# Designing a minibinder for the PTS system lactose-specific EIIA component

The target is the PTS system lactose-specific EIIA component from Spiroplasma.

Target sequence: MNDRVEGKKYVKKKRNNIKGLELVAYAGEARSLIMECINNAKNNDFEKIDELMKEAEELLNQAHRSQADMLFEEAKEEYNEITLTIIHGQDHLMTTLLLKDLAYNLIEFWKKQKKWLELF

Starting binder: FYEEFEKAFSDFSDDEKERILDVADRVVDRVAKKNGGLSDARRESMKKHILEYLAEMLHHRGDKRDFLEFLDDVEEVLDE

Folding the sequences together gives this model.
Amino acid sequence: MNDRVEGKKYVKKKRNNIKGLELVAYAGEARSLIMECINNAKNNDFEKIDELMKEAEELLNQAHRSQADMLFEEAKEEYNEITLTIIHGQDHLMTTLLLKDLAYNLIEFWKKQKKWLELF
Amino acid sequence: FYEEFEKAFSDFSDDEKERILDVADRVVDRVAKKNGGLSDARRESMKKHILEYLAEMLHHRGDKRDFLEFLDDVEEVLDE
Repeated sequence: MNDRVEGKKYVKKKRNNIKGLELVAYAGEARSLIMECINNAKNNDFEKIDELMKEAEELLNQAHRSQADMLFEEAKEEYNEITLTIIHGQDHLMTTLLLKDLAYNLIEFWKKQKKWLELF
Repeated sequence: FYEEFEKAFSDFSDDEKERILDVADRVVDRVAKKNGGLSDARRESMKKHILEYLAEMLHHRGDKRDFLEFLDDVEEVLDE
């Protein structure tokens, strides 16, 4: 194997590990914020939900940008190092995106339930 | 939470545990820099998520040597 090609592959692997840990940080924090929104809605507290969800979306946008950069590198047909850390980070991102969509539905359900109960 | 950290890394020396905590802090610093800063609460939450992942990685691999090699690789990038 060419030493120069092996050197680029090794450096890219190390940088992908850092990107994976950053994805865990972004997605993990976004998940924590979304869970706080769900708990607040469950307790009929809707005051901060819009702000918290906006913050979670900003974190997810940062994670998406990092994911897009990796897809761009793959499209150039460069050798890409897929690490377990990157895969784990992507799993956190995808599950948190699903949670976000579900959270909006749960929050709306509890908003409607509260209004219904107030009519009686 | 830090009780769970101590349990997960019980086979690591105090110096090795401090090294793991430092790596998590430094990764959060990189995230903070990209976002123009982060509140202390958000930094702590992100750190805990990273540490939870590192503990999970160790559990699945079960090999301290491979884990420390992973830390070496991460630290090399962080030192750049």

Every structure and outcome here is a computer prediction, not a laboratory measurement.

## Step 1: I50M

Is I50M a predicted upgrade on the parent sequence, the best binder so far? No, a downgrade. In the binder's helix 3, Ile50 rests against target Ala25, whereas methionine reaches to Leu21. Binder Val27 and Val74 also lose contact with target Glu22 and Ile18, respectively, so the longer side chain may unsettle nearby packing.

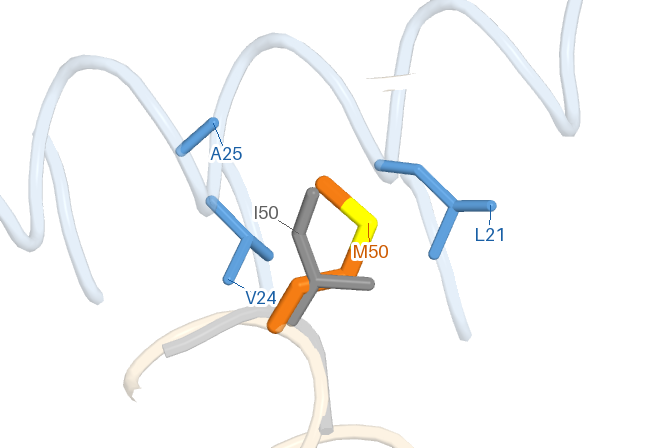
I50M near target Leu21, Val24 and Ala25, with the old side chain gray, the new one orange and target residues blue. In every panel, a dashed line is a polar contact in that particular model; the text follows the consensus of the predictions, so the two can differ.

## Step 2: E56D

Is E56D likely to gain or lose affinity? Likely neither. Glu56 in helix 3 only grazes target His88, as does the shorter aspartate, so there seems little to lose. The parent sequence stands.

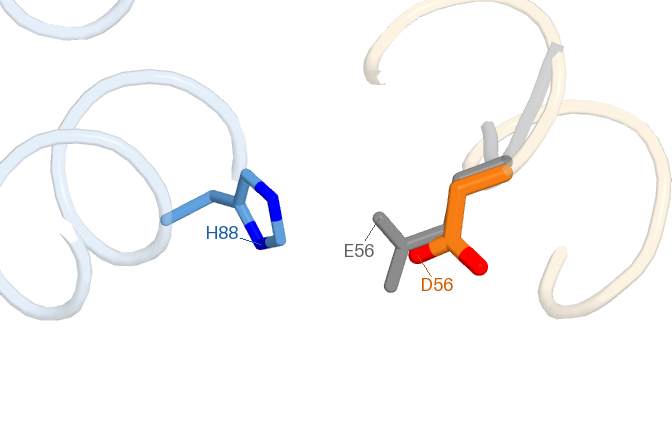
E56D beside target His88.

## Step 3: V74L

Would V74L be expected to raise or lower binding? Raise it, most likely. Val74 in helix 4 lies against target Ile18 and Leu21; leucine keeps both and adds Asn17. Its longer reach may help, as may its better fit to a helical backbone. V74L joins the parent sequence.

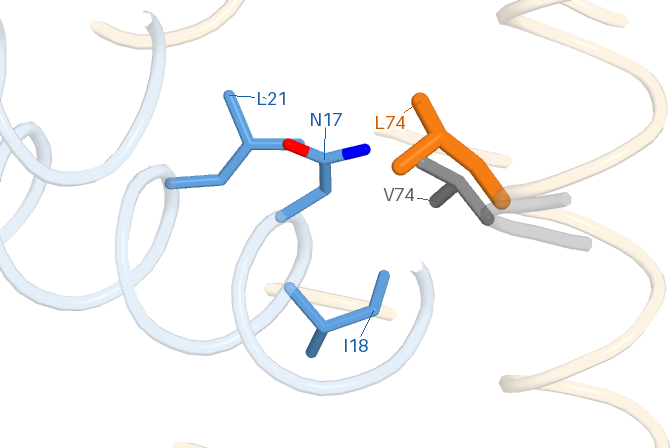
V74L with target Asn17, Ile18 and Leu21.

## Step 4: H49N/L54I

Is H49N/L54I predicted to bind less well than the parent sequence? Yes, less well. In helix 3, His49 lies over target Gly28 and hydrogen-bonds to its backbone and to Ser32. The shorter asparagine keeps the Gly28 contacts but misses Ser32, while Ile54 gives up leucine's faint touch on target Leu21. Either substitution could be responsible, and neither is kept.

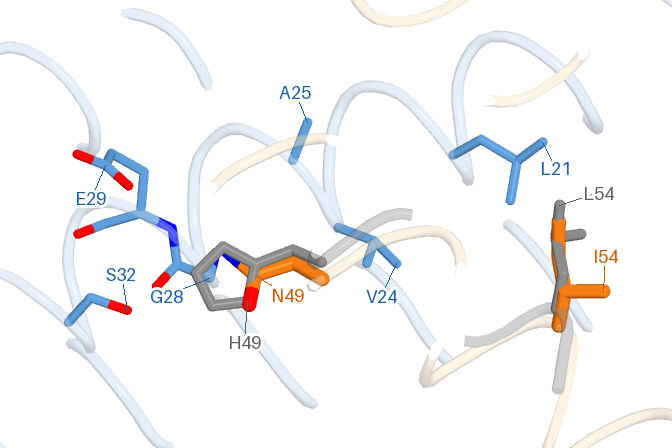
H49N/L54I with target Leu21, Gly28, Ser32 and their neighbors.

## Step 5: V77W

Does V77W retain less affinity in the model? Yes, it retains less. Tryptophan in helix 4 meets the same target residues as valine: Lys14, Arg15 and Ile18. Its bulk finds no new partner and may disturb binder Asp73, which loses a salt bridge to target Lys14. Val77 stays.

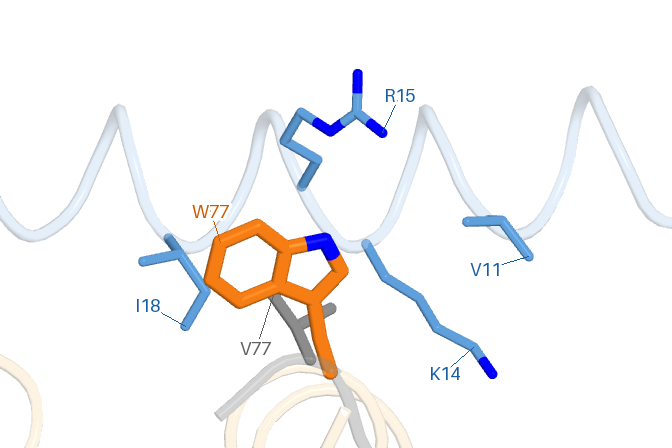
V77W among target Val11, Lys14, Arg15 and Ile18.

## Step 6: E56M

Is E56M a weaker or stronger predicted partner? Apparently neither. Methionine settles against target His88, which glutamate only brushes, but the added contact brings no evident benefit. Position 56 seems tolerant, and Glu56 remains.

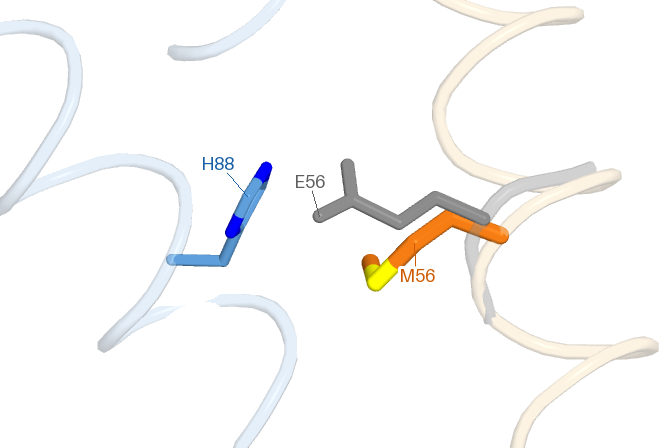
E56M next to target His88.

## Step 7: M46N/E80W

Is M46N/E80W an upgrade? No, it is predicted to be a large downgrade. In the parent sequence, Met46 in helix 3 spans target Ala25, Tyr26 and Glu29, and Glu80 at the binder's tail forms a salt bridge with target Arg15. The variant has no reliable bound structure. Losing methionine's nonpolar surface is a plausible cause, but the two effects cannot be separated.

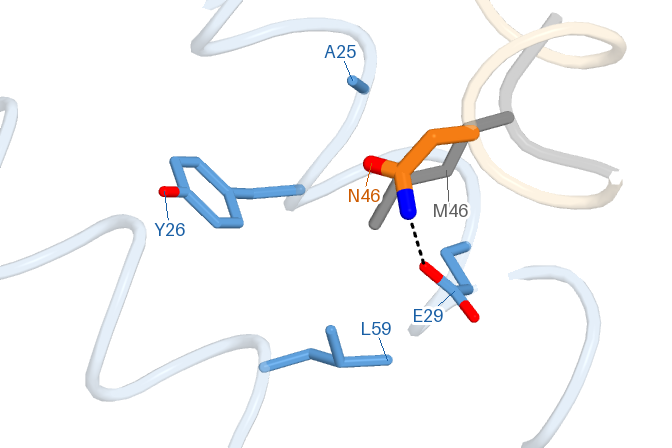
M46N with target Ala25, Tyr26, Glu29 and Leu59.

## Step 8: D73H

Is D73H likely to gain or lose affinity? Likely to lose it. Asp73 in helix 4 leans on target Lys14 and pairs with its positive charge. Histidine still touches Lys14, but trades the salt bridge for a hydrogen bond to target Tyr10. This suggests that an acid suits the spot better, and Asp73 stays.

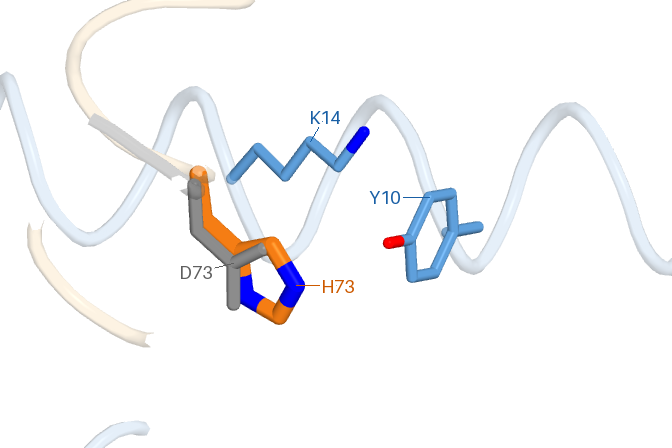
D73H near target Tyr10 and Lys14.

## Step 9: H49K

Would H49K be expected to raise or lower binding? Neither; it would likely leave binding unchanged. Lysine loses histidine's hydrogen bond to the backbone of target Gly28, but still covers that residue and bonds to Ser32. A polar side chain that reaches Ser32 may be enough. The parent sequence keeps His49.

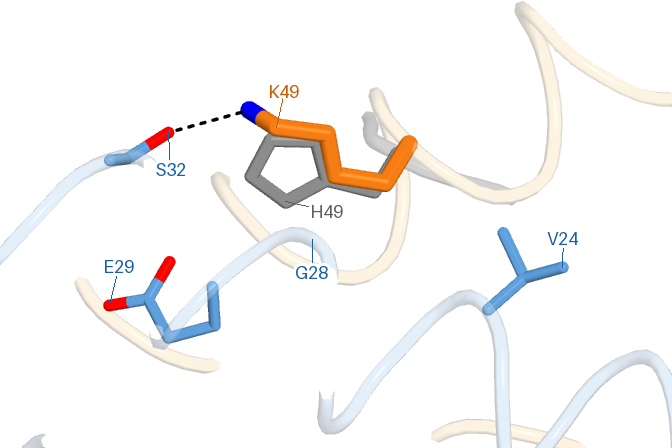
H49K with target Val24, Gly28, Glu29 and Ser32.

## Step 10: V27K/E80Y

Is V27K/E80Y modelled as binding less well? Yes, far less well. Val27 in helix 2 normally nestles against target Leu21 and Glu22, while Glu80 pairs with Arg15. The variant cannot be placed on the target with confidence. A charge in valine's snug site could be costly, though Tyr80 may contribute too.

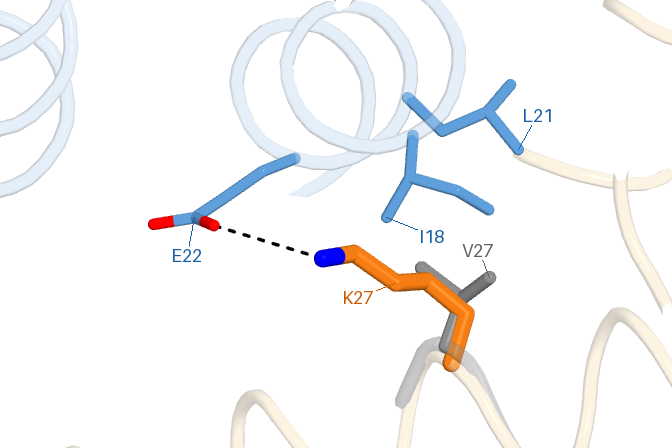
V27K near target Ile18, Leu21 and Glu22.

## Step 11: M46Y

Does M46Y retain less predicted affinity? Yes, far less. Tyrosine keeps methionine's contacts with target Ala25 and Glu29 but loses Tyr26. With just one substitution, the drop traces to position 46, where a rigid ring probably cannot follow the surface as flexible methionine does. Met46 stays.

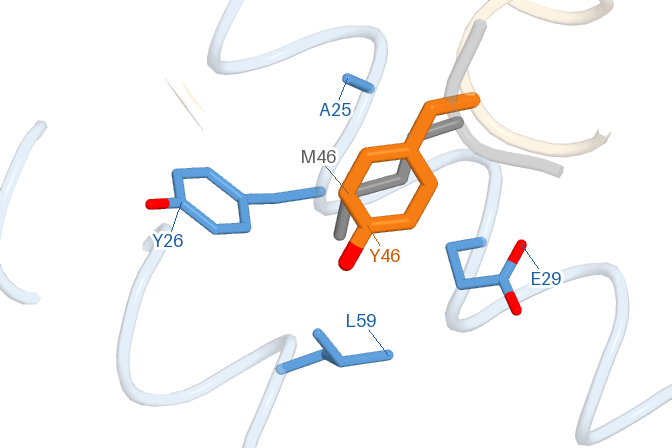
M46Y among target Ala25, Tyr26, Glu29 and Leu59.

## Step 12: L74Q

Is L74Q a weaker or stronger partner in the model? Apparently neither. Glutamine keeps only target Ile18, losing Asn17 and Leu21, so the contacts do not explain the tie. Both leucine and glutamine are longer than valine and favor helices more, which may matter more than their particular contacts. Leu74 is retained.

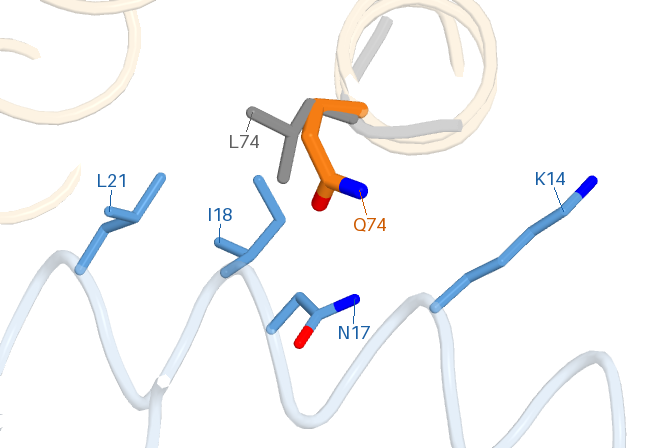
L74Q with target Lys14, Asn17, Ile18 and Leu21.

## Step 13: E80S

Is E80S a predicted upgrade? No, more of a sidegrade. Serine gives up the salt bridge to target Arg15 and makes no lasting contact, so that bridge appears dispensable. This shifts suspicion toward M46N and V27K in steps 7 and 10, although an aromatic residue at position 80 could do harm of its own. Glu80 remains.

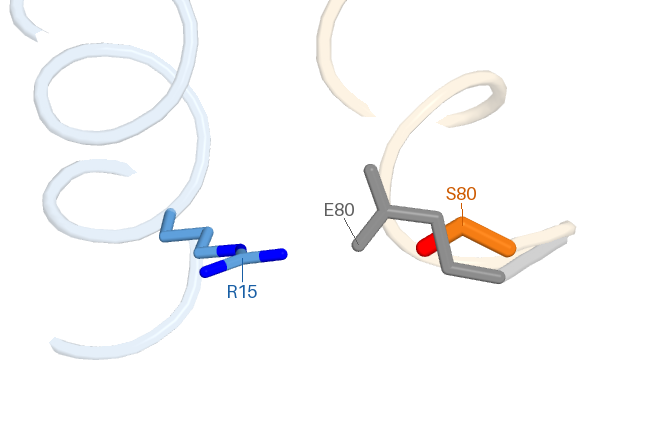
E80S near target Arg15.

## Step 14: V27H/V77N

Is V27H/V77N likely to gain or lose affinity? Likely to lose a great deal, and no dependable bound pose emerges. In the parent sequence, Val27 covers target Leu21 and Glu22, and Val77 covers Lys14, Arg15 and Ile18. Polar replacements presumably suit these leucine and isoleucine surfaces poorly, but their separate costs are unknown.

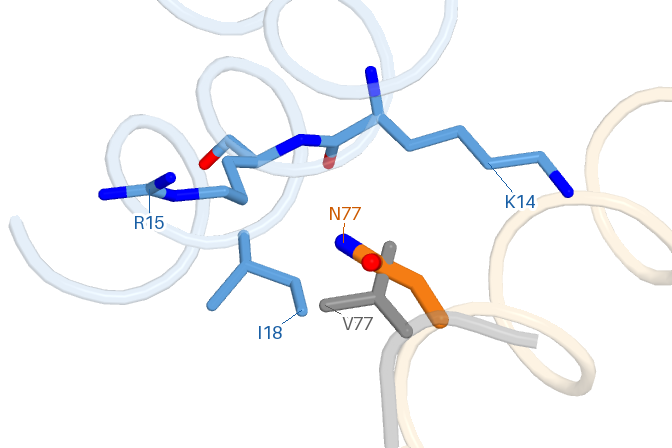
V77N with target Lys14, Arg15 and Ile18.

## Step 15: Y53D/H60E

Would Y53D/H60E be expected to raise or lower binding? Raise it, most likely. In helix 3, Tyr53 touches target Leu21, Thr85 and His88 and hydrogen-bonds to Thr85, while His60 has no stable partner. Asp53 instead touches target Val24 and His88 and hydrogen-bonds to His88 and His92. Glu60 also rests against His88 and bonds to it.

Binder Leu54 now packs against target Leu21, and binder Met57 against His88. Carboxylates are good partners for histidine, and removing the ring may let the helix sit closer. Credit belongs to the pair, and both enter the parent sequence.

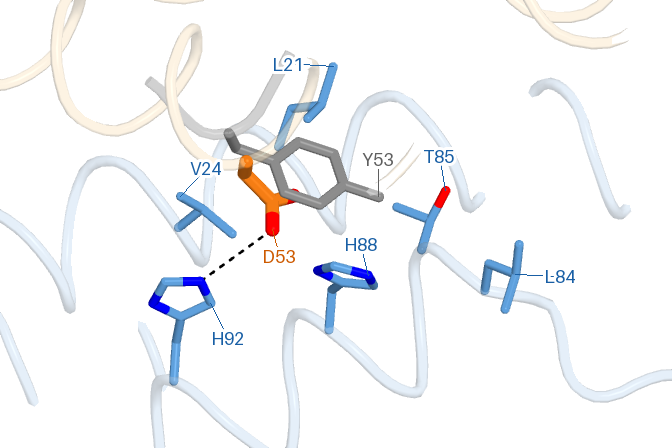
Y53D with target Leu21, Val24, Thr85, His88 and His92.

## Step 16: E60D/L78K

Is E60D/L78K predicted to bind less well than the updated parent sequence? Yes, much less well. Asp60 lacks glutamate's contacts with target His88, perhaps because it is too short. In helix 4, Lys78 loses leucine's hold on target Ile18, and binder Val77 loses Ile18 too. Binder His49 gains a contact with target Glu29, but two separate patches have suffered, and either could explain the drop.

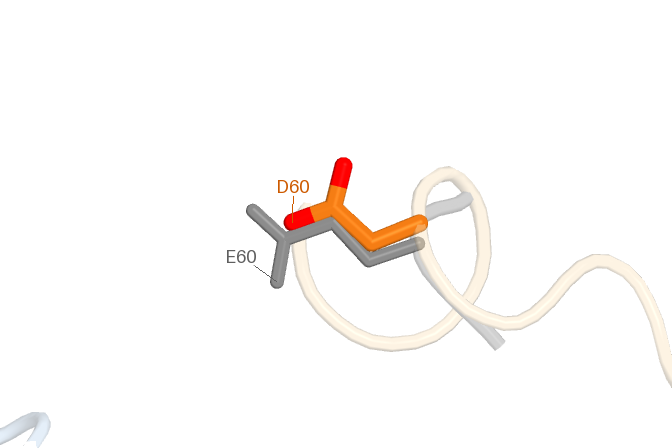
E60D, with the previous binder overlaid on the new pose and no target residues drawn.

## Step 17: D73I/V77Q

Does D73I/V77Q retain less affinity in the model? Yes, far less. Asp73 and Val77 both touch target Lys14, and neither replacement does. Ile73 only skims target Asn17, while Gln77 keeps Ile18, touches Arg15 and forms hydrogen bonds with Arg15 and Asn17. Binder Glu76 loses its salt bridge to Lys14, and Glu60 its packing on target His88. The new bonds seem a poor exchange for the grip on Lys14, so the pair is dropped.

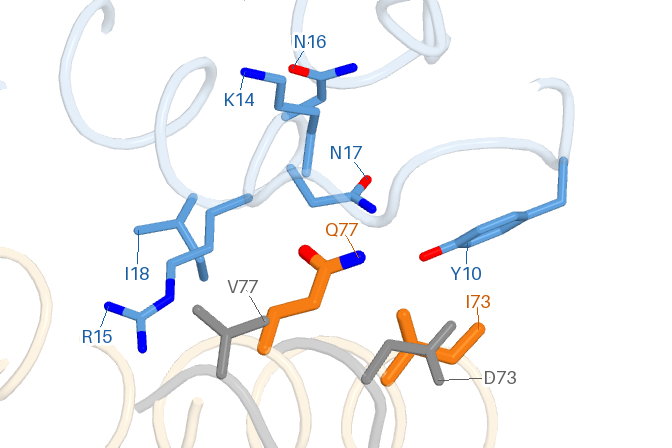
D73I/V77Q near target Lys14, Arg15, Asn17 and Ile18.

## Step 18: V31I/F70Y

Is V31I/F70Y a weaker or stronger predicted partner? Apparently neither. Ile31 in helix 2 touches target Glu22 and Tyr26 as valine does, and Tyr70 in helix 4 keeps phenylalanine's contact with Asn17. Binder Glu60 stops packing against target His88, with no evident net cost. These conservative substitutions seem tolerated together but are not adopted.

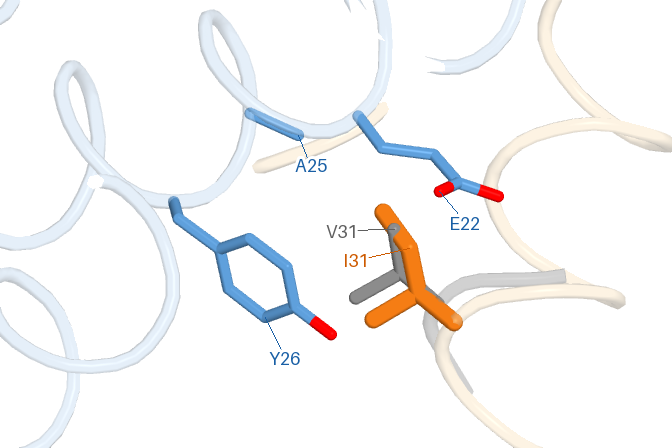
V31I with target Glu22, Ala25 and Tyr26.

## Step 19: M46L/H49N

Is M46L/H49N an upgrade? No, the prediction is a large downgrade. Leu46 keeps target Ala25 and Glu29 but misses Tyr26, as tyrosine did. Asn49 still touches target Gly28 but makes neither of histidine's hydrogen bonds. Binder Phe70 gains a contact with target Thr85, apparently too little to compensate. Both substitutions may contribute, and neither is kept.

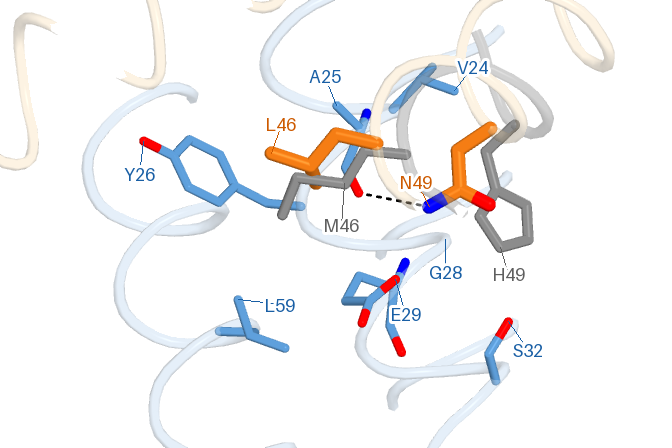
M46L/H49N near target Ala25, Tyr26, Gly28, Glu29 and Ser32.

## The resulting design

The best design carries Y53D/H60E/V74L. Its modelled interface is confident, and it is predicted to bind far better than the starting binder.

Final binder: FYEEFEKAFSDFSDDEKERILDVADRVVDRVAKKNGGLSDARRESMKKHILEDLAEMLHERGDKRDFLEFLDDLEEVLDE

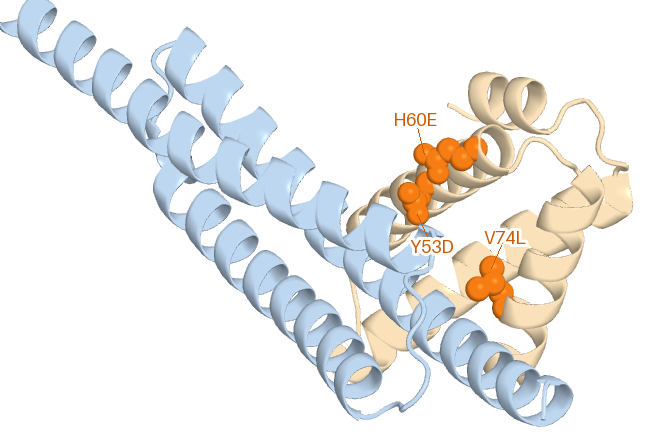
The whole final complex, with the target pale blue, the binder pale orange and the side chains that differ from the start as orange spheres.

## What the target wants from a binder

Along target Ile18, Leu21, Ala25 and Tyr26, the predictions favor well-fitted nonpolar side chains. Binder Met46 has the clearest support, and Ile50 and Val77 each outperform the larger residue tried alone. Val27 and Leu78 also look worth keeping, though they change only in pairs. Position 74 does better with leucine than valine and also accepts glutamine.

Around this patch, the predictions favor polar partners: Asp53 and Glu60 together facing target His88 and His92, histidine or lysine at 49 to reach target Ser32, and Asp73 and Glu76 beside target Lys14. Binder Arg30 and Lys34 pair with target Glu22, and Arg42 with Glu29 and Glu55, but their importance is untested.

Positions 56 and 80, and the conservative pair at 31 and 70, allow some change without predicted gain. The predictions argue against replacing Met46, adding bulk at 50 or 77, and combinations that put polar residues at 27, 77 or 78 or shorten the side chain at 49 or 60.